Scientist: The target is a phage tail assembly chaperone-like domain-containing protein from Brevundimonas, with this sequence: MSIVFSPSTRAFYPIDTWPHDLPDDIVAVEARVHARLFEDLGAGKILDVDANGYPVAVVAPSPSASELASQARRRRDREIADLQWLIERHRGEAALNLSTTLTHEDYLLVLRHVQDLRDVPEQDHFPSVIDWPVLPEEILATGA

The starting minibinder is: GRMAIVVIRRKKSGLYNVEMNVDGEVEREELDRKELKEYVKYVRKEYPNYIIYYMGPEDEEDDQ

Co-folded model of the target and the binder:
């Protein structure tokens, strides 16, 4: 796959889908270089431009407090969403008077965990230092 | 990761289809040129490890 990169737009333009009005500062990027960049960006590095106009991956600068808070809220929301099915199953089983898959004690641990996640932004050192709640792995495994 | 993979395709209408993939979660938007510029600024700010691709026009079947 042939691809070009523009320093001014900091974007890639694959050769077989090039727009008609490409930027005038494009440089060619070898497939293996692009693959390495993609891996490095996926690992947490950020895109920058070297002195010759070529794309490079660099160690990210420290994120701002606003960026850290946004990241934490997204993680919180994802972790809560991942637990909703456990809560819904337990409530449905109880409402139908079935034997519940989770014990009452383990169900309360799930509810406490969700509440602790909701309270993450209220921690004293949020967002720079976060004490993420931990739920025992065996409770997660009961969903298998 | 948290890499935002953004693919931008210009439609025949002059609007842009924008697809953003973050950890397998895909969102699609249809934007005009002004909205696209603001969207790209947003992506760069919120997803420091972004990667953006500009593709050619989509096929004609996507006109509304």
């Amino acid at each position: 796959m042939s691809i070009v990169f523009s320093p001014s737009t900091r974007a890639f333009y694959p050769i077989d889908t090039w727009p008609h009005d490409l930027p005038d500062d494009i440089v060619a990027v070898e497939a293996r270089v692009h693959a390495r960049l993609f891996e490095d960006l996926g690992a947490g590095k950020i895109l920058d431009v070297d002195a010759n106009g070529y794309p490079v991956a660099v160690v990210a600068p420290s994120p701002s407090a606003s960026e850290l808070a946004s990241q934490a809220r997204r993680r919180r929301d994802r972790e809560i969403a991942d637990l909703q099915w456990l809560i819904e199953r337990h409530r449905g089983e109880a409402a139908l008077n079935l034997s519940t898959t989770l014990t009452h004690e383990d169900y309360l641990l799930v509810l406490r965990h969700v509440q602790d996640l909701r309270d993450v932004p209220e921690q004293d050192h949020f967002p720079s230092v976060i004490d993420w709640p931990v739920l025992p792995e065996e409770i997660l495994a009961t969903g298998a | 990761g948290r890499m935002a993979i953004v693919v931008i395709r210009r439609k025949k209408s002059g609007l842009y289809n924008v697809e953003m993939n973050v950890d397998g979660e895909v969102e699609r938007e249809e934007l005009d040129r002004k909205e696209l510029k603001e969207y790209v600024k947003y992506v760069r700010k919120e997803y420091p490890n972004y990667i953006i691709y500009y593709m050619g026009p989509e096929d004609e079947e996507d006109d509304q």

Colleague: All the structures and binding outcomes here are computed by models, and none is measured.

Scientist: What happens when the binder's Tyr53, on its fourth strand, changes to Phe?

Colleague: Predicted affinity is higher, and this design becomes the reference. Tyr53 lies against the target's Phe12, Pro14 and His34, hydrogen bonding to the histidine. Phe gives up that bond and Pro14 but reaches the target's Phe38 and Leu41. Removing the hydroxyl probably lets the ring settle into this greasy patch, though the pose shifts and neighboring contacts also rearrange.

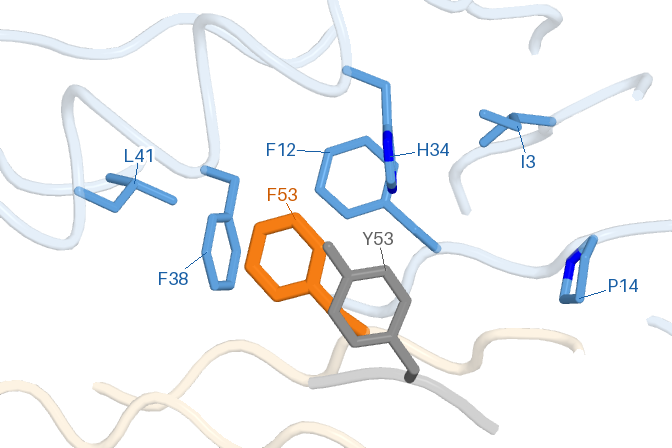
Tyr53 to Phe near target Phe12, Pro14, His34, Phe38 and Leu41, with the old side chain gray, the new orange and target residues blue. Here and below, any dashes link polar atoms that lie close in one sampled model; the discussion ignores those that don't recur across predictions.

Scientist: And Glu60 to Asn, in the binder's tail?

Colleague: The change is predicted to be harmless, with no real gain, so the reference stays. Neither side chain keeps hold of the target, and the contacts that appear elsewhere bring no evident benefit.

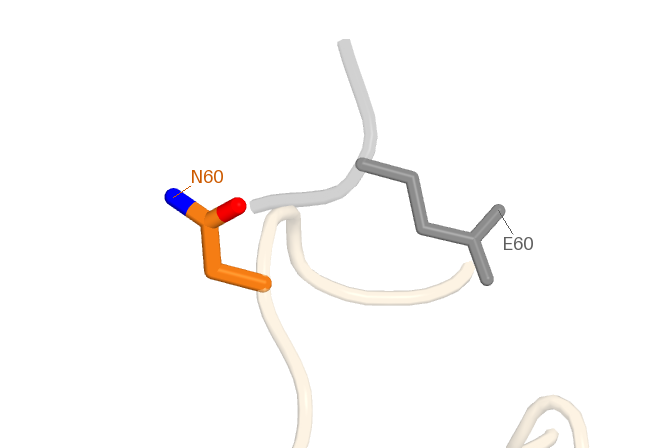
Glu60 to Asn, with no target residue close enough to draw.

Scientist: How about Phe53 to Arg?

Colleague: It underperforms badly in silico. Arg still meets the target's His34 and Phe38 but loses Phe12 and Leu41. A flexible, charged side chain seems a poor substitute for a ring on this largely nonpolar surface.

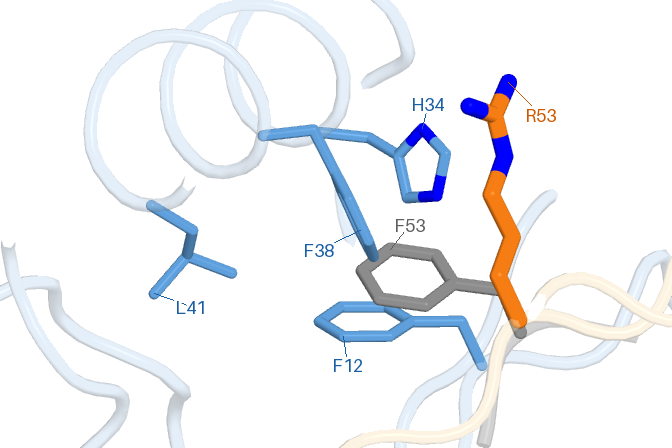
Phe53 to Arg, beside target Phe12, His34, Phe38 and Leu41.

Scientist: What about Ile5 to Lys, on the binder's first strand?

Colleague: Predicted affinity is far lower. Ile5 rests against the target's Leu41, while the Lys design cannot be placed reliably on the target. Its contacts are therefore unknown, but putting a charge against leucine is plausibly costly.

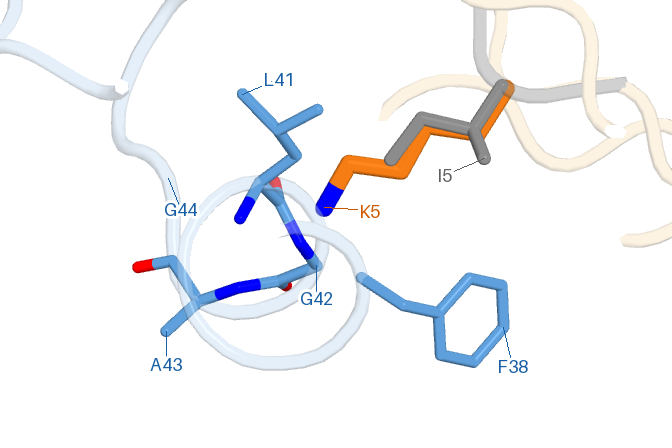
Ile5 to Lys, overlaid on the earlier pose near target Phe38, Leu41 and Gly42.

Scientist: In the binder's helix, what does Arg33 to Thr do?

Colleague: That is predicted to be very harmful. Arg33 lies along the target's His20 and hydrogen bonds to it, whereas Thr yields no trustworthy complex. Thr may be too short to reach, and its branched side chain also suits helices less well.

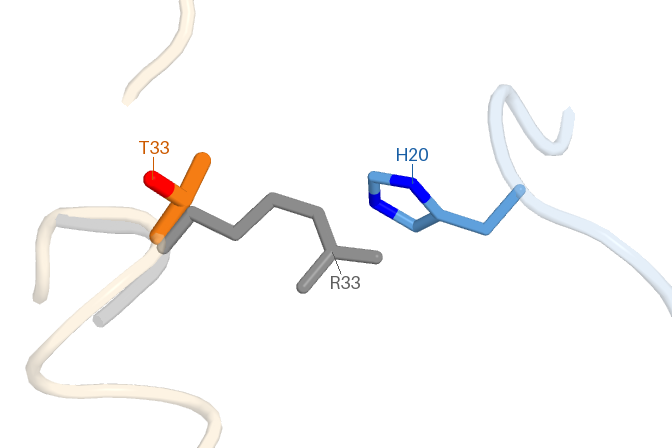
Arg33 to Thr, overlaid on the earlier pose beside target His20.

Scientist: And Tyr50 to Glu, on the binder's fourth strand?

Colleague: This design falls far below the reference in silico. Tyr50 leans on the target's Thr9 and Arg10, hydrogen bonds to the backbone of Thr9, and bonds to Arg10 through its own backbone. With Glu, the binding arrangement is uncertain. An acid might look attractive near arginine, but apparently cannot replace the ring and hydroxyl.

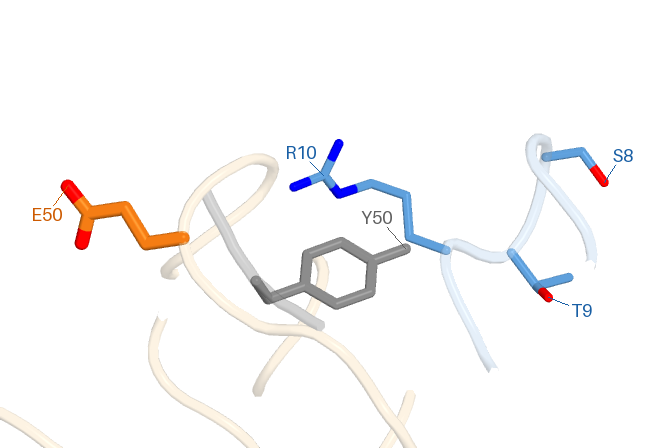
Tyr50 to Glu, overlaid on the earlier pose near target Ser8, Thr9 and Arg10.

Scientist: What if Phe53 becomes Thr?

Colleague: Predicted affinity drops sharply. Thr hydrogen bonds to the target's His34 and touches Phe38, but loses Phe12 and Leu41, and the binder's Tyr50 comes away from target Thr9. Since both Tyr and Thr make the histidine bond and both trail Phe, covering the hydrophobic patch appears to matter more.

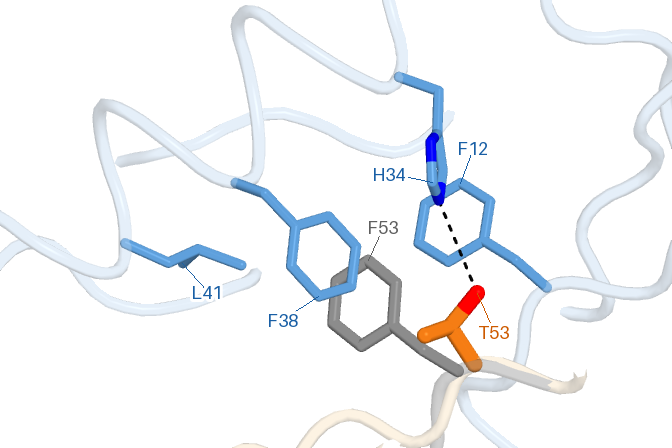
Phe53 to Thr, beside target Phe12, His34, Phe38 and Leu41.

Scientist: Next door, how does Ile52 to Val fare?

Colleague: It performs about equally in silico, and Ile stays. Both residues touch the target's Ala11 and form backbone hydrogen bonds with its Arg10 and Phe12, pairing strand with strand. Val also favors strands, and Ile's extra carbon seems dispensable.

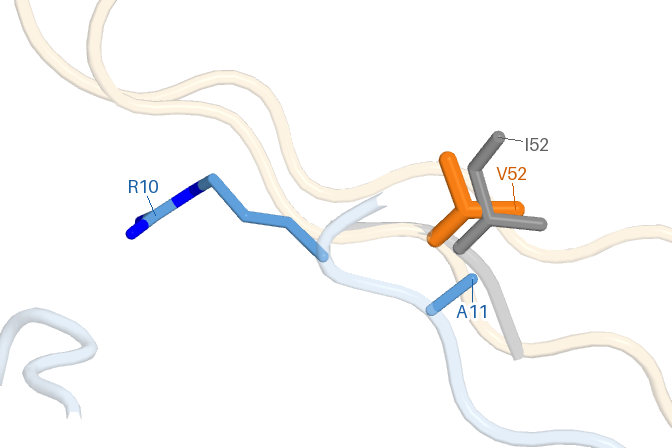
Ile52 to Val, beside target Arg10 and Ala11.

Scientist: What about Met3 to Trp, in the binder's opening loop?

Colleague: Trp underperforms in silico. Met3 touches the target's Ile46 and Leu47, while Trp keeps only Ile46. The broad, rigid ring may be unable to follow the surface as methionine does.

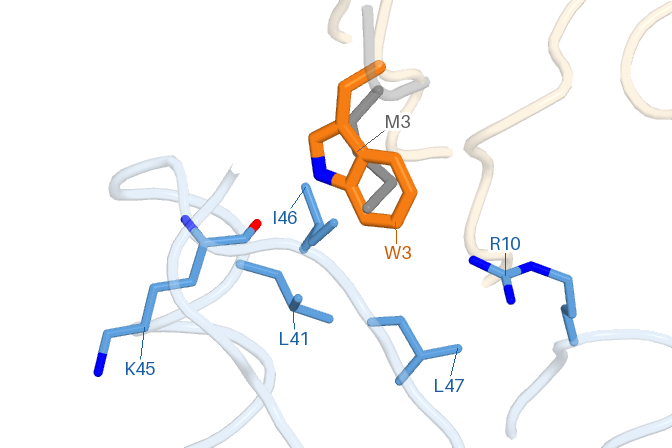
Met3 to Trp, near target Leu41, Lys45, Ile46 and Leu47.

Scientist: And Gly56 to Pro, in the loop after the binder's fourth strand?

Colleague: The change is predicted to be helpful, and it carries forward into a new reference. Gly56 only grazes the target's Pro14 and Thr17, whereas proline's ring sits against its Met1 and Pro14. The added nonpolar contact is a likely reason, and proline may also stiffen the loop.

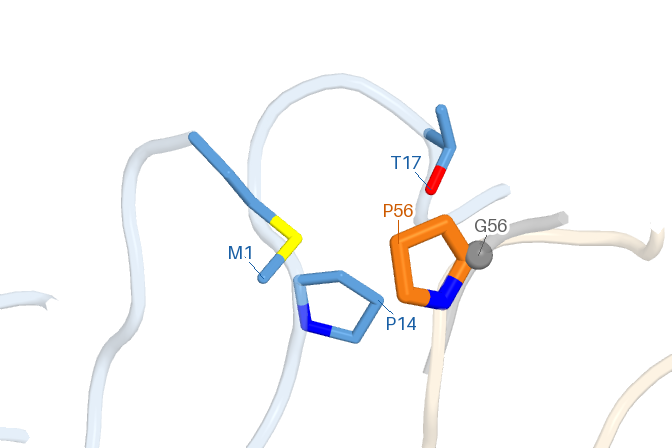
Gly56 to Pro, near target Met1, Pro14 and Thr17.

Scientist: How does Met3 to Gln compare?

Colleague: Predicted affinity is essentially unchanged, so Met remains. In this reference, Met3 touches the target's Leu41, Ile46 and Leu47. Gln keeps Ile46 and adds a hydrogen bond to the backbone of target Lys45, which may offset the lost packing.

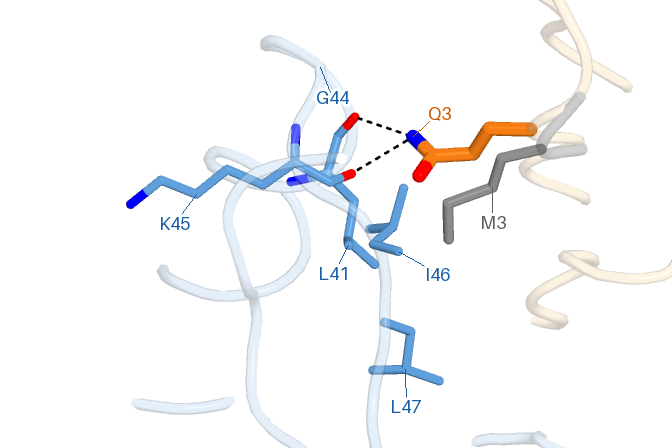
Met3 to Gln, near target Leu41, Lys45, Ile46 and Leu47.

Scientist: What does Glu61 to Asp do in the binder's tail?

Colleague: It is predicted to be harmless, though not an improvement to keep. The charge is the same, and neither residue makes lasting contact with the target.

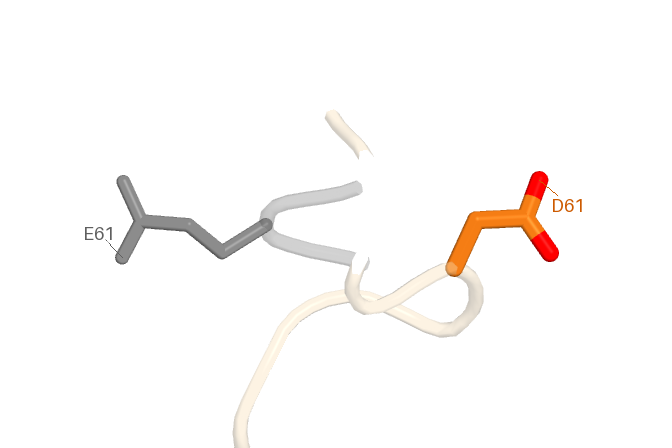
Glu61 to Asp, with no target residue close enough to draw.

Scientist: What about Tyr50 to Trp?

Colleague: Predicted affinity is much lower. Trp merely brushes the target's Arg10, losing tyrosine's hydrogen bonds and its contact with target Thr9. New contacts elsewhere, including the binder's Pro48 and Ile51 with Arg10, do not compensate. Being aromatic is apparently not enough here.

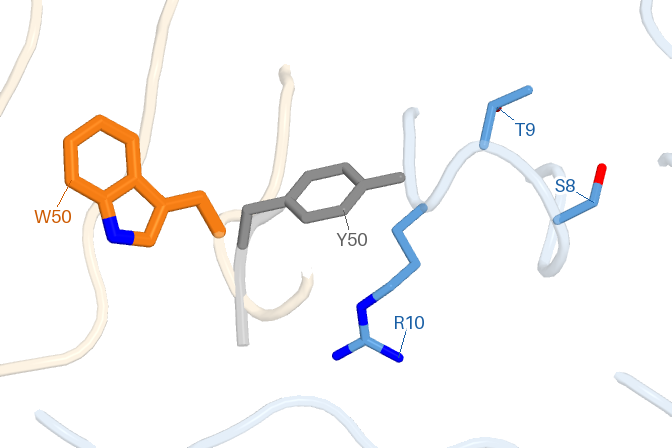
Tyr50 to Trp, beside target Ser8, Thr9 and Arg10.

Scientist: And Tyr50 to Asp?

Colleague: It underperforms by a wide margin in silico. No dependable complex emerges to compare with tyrosine's hold on the target's Thr9 and Arg10. Taken with Glu and Trp, this suggests the site needs tyrosine's particular shape and hydroxyl placement.

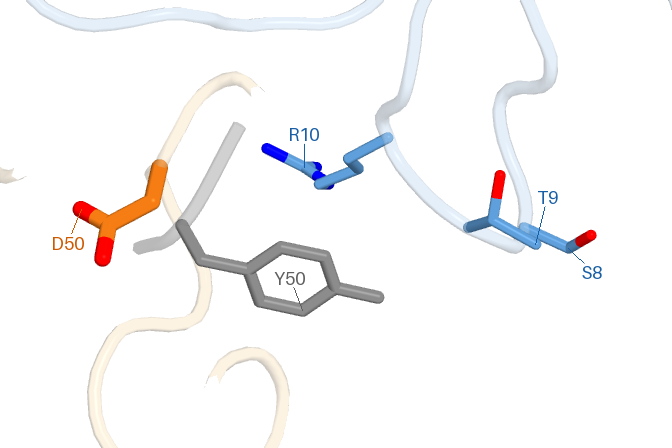
Tyr50 to Asp, overlaid on the earlier pose near target Ser8, Thr9 and Arg10.

Scientist: How does Met3 to Phe do?

Colleague: That is predicted to be harmful. Phe touches the target's Ile46 but gives up Leu41 and Leu47. Gln loses those too, but adds a hydrogen bond that neither Phe nor Trp supplies. A slim, flexible side chain seems to fit better than a ring.

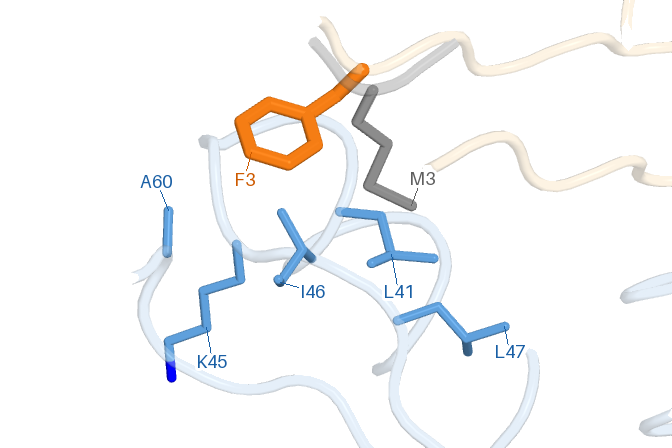
Met3 to Phe, near target Leu41, Lys45, Ile46 and Leu47.

Scientist: What about Asp32 to Ser, just before the binder's helix?

Colleague: Predicted affinity holds level, and the reference stands. Neither Asp nor Ser engages the target steadily, so the lost charge seems to matter little.

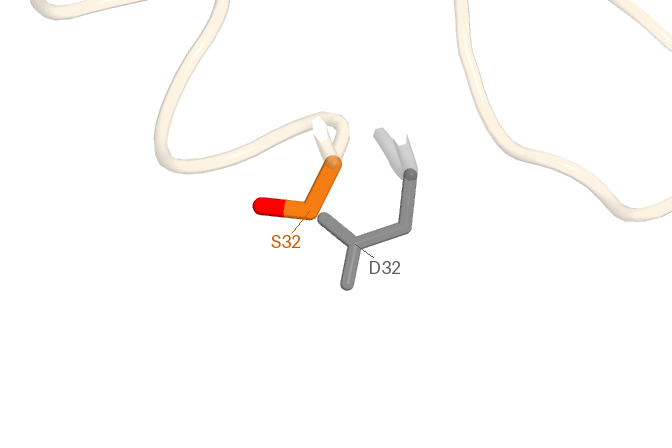
Asp32 to Ser, with no target residue close enough to draw.

Scientist: And Ile5 to Leu?

Colleague: It matches the reference in silico without displacing it. Leu keeps the target's Leu41 and adds Phe38, while the binder's Met3 loses target Leu47. Given the Lys result, nonpolar character probably matters more here than exact branching.

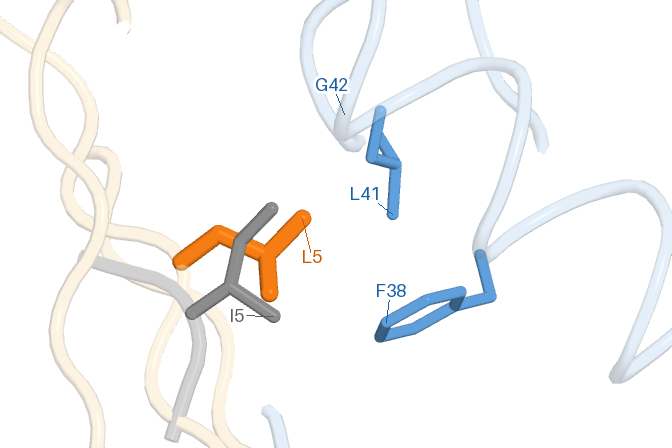
Ile5 to Leu, near target Phe38, Leu41 and Gly42.

Scientist: Which design is best overall?

Colleague: The one combining Tyr53 to Phe with Gly56 to Pro. It outperforms the start in silico, with a confidently modelled interface. Its sequence is: GRMAIVVIRRKKSGLYNVEMNVDGEVEREELDRKELKEYVKYVRKEYPNYIIFYMPPEDEEDDQ

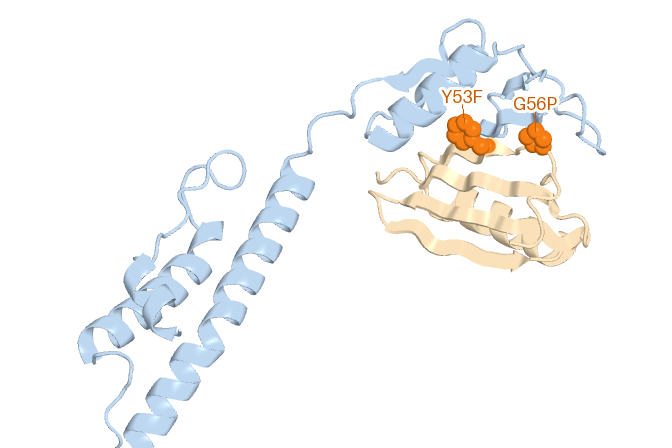
The final complex, with the target pale blue, the binder pale orange and the changed side chains as orange spheres.

Scientist: So what does this target want from a binder?

Colleague: The predictions favor a strand that pairs with the target's Arg10 to Phe12 stretch through the backbones of binder residues 52 and 54, with either Ile or Val at 52. Along that strand, they favor Tyr50 against the target's Thr9 and Arg10, and Phe53 among its Phe12, His34, Phe38 and Leu41. The binder's Val7, Ile51 and Tyr54 add packing, though no change tests them.

Around this core, the predictions favor Ile or Leu at binder position 5, Met or Gln at 3, Arg33 reaching the target's His20, and Pro56 against its Met1 and Pro14. They argue against charged or small polar residues at 53, Lys at 5, aromatic rings at 3, Thr at 33, and acids or Trp at 50. Binder positions 32, 60 and 61 make no steady contact and tolerate the changes tried, with no predicted gain.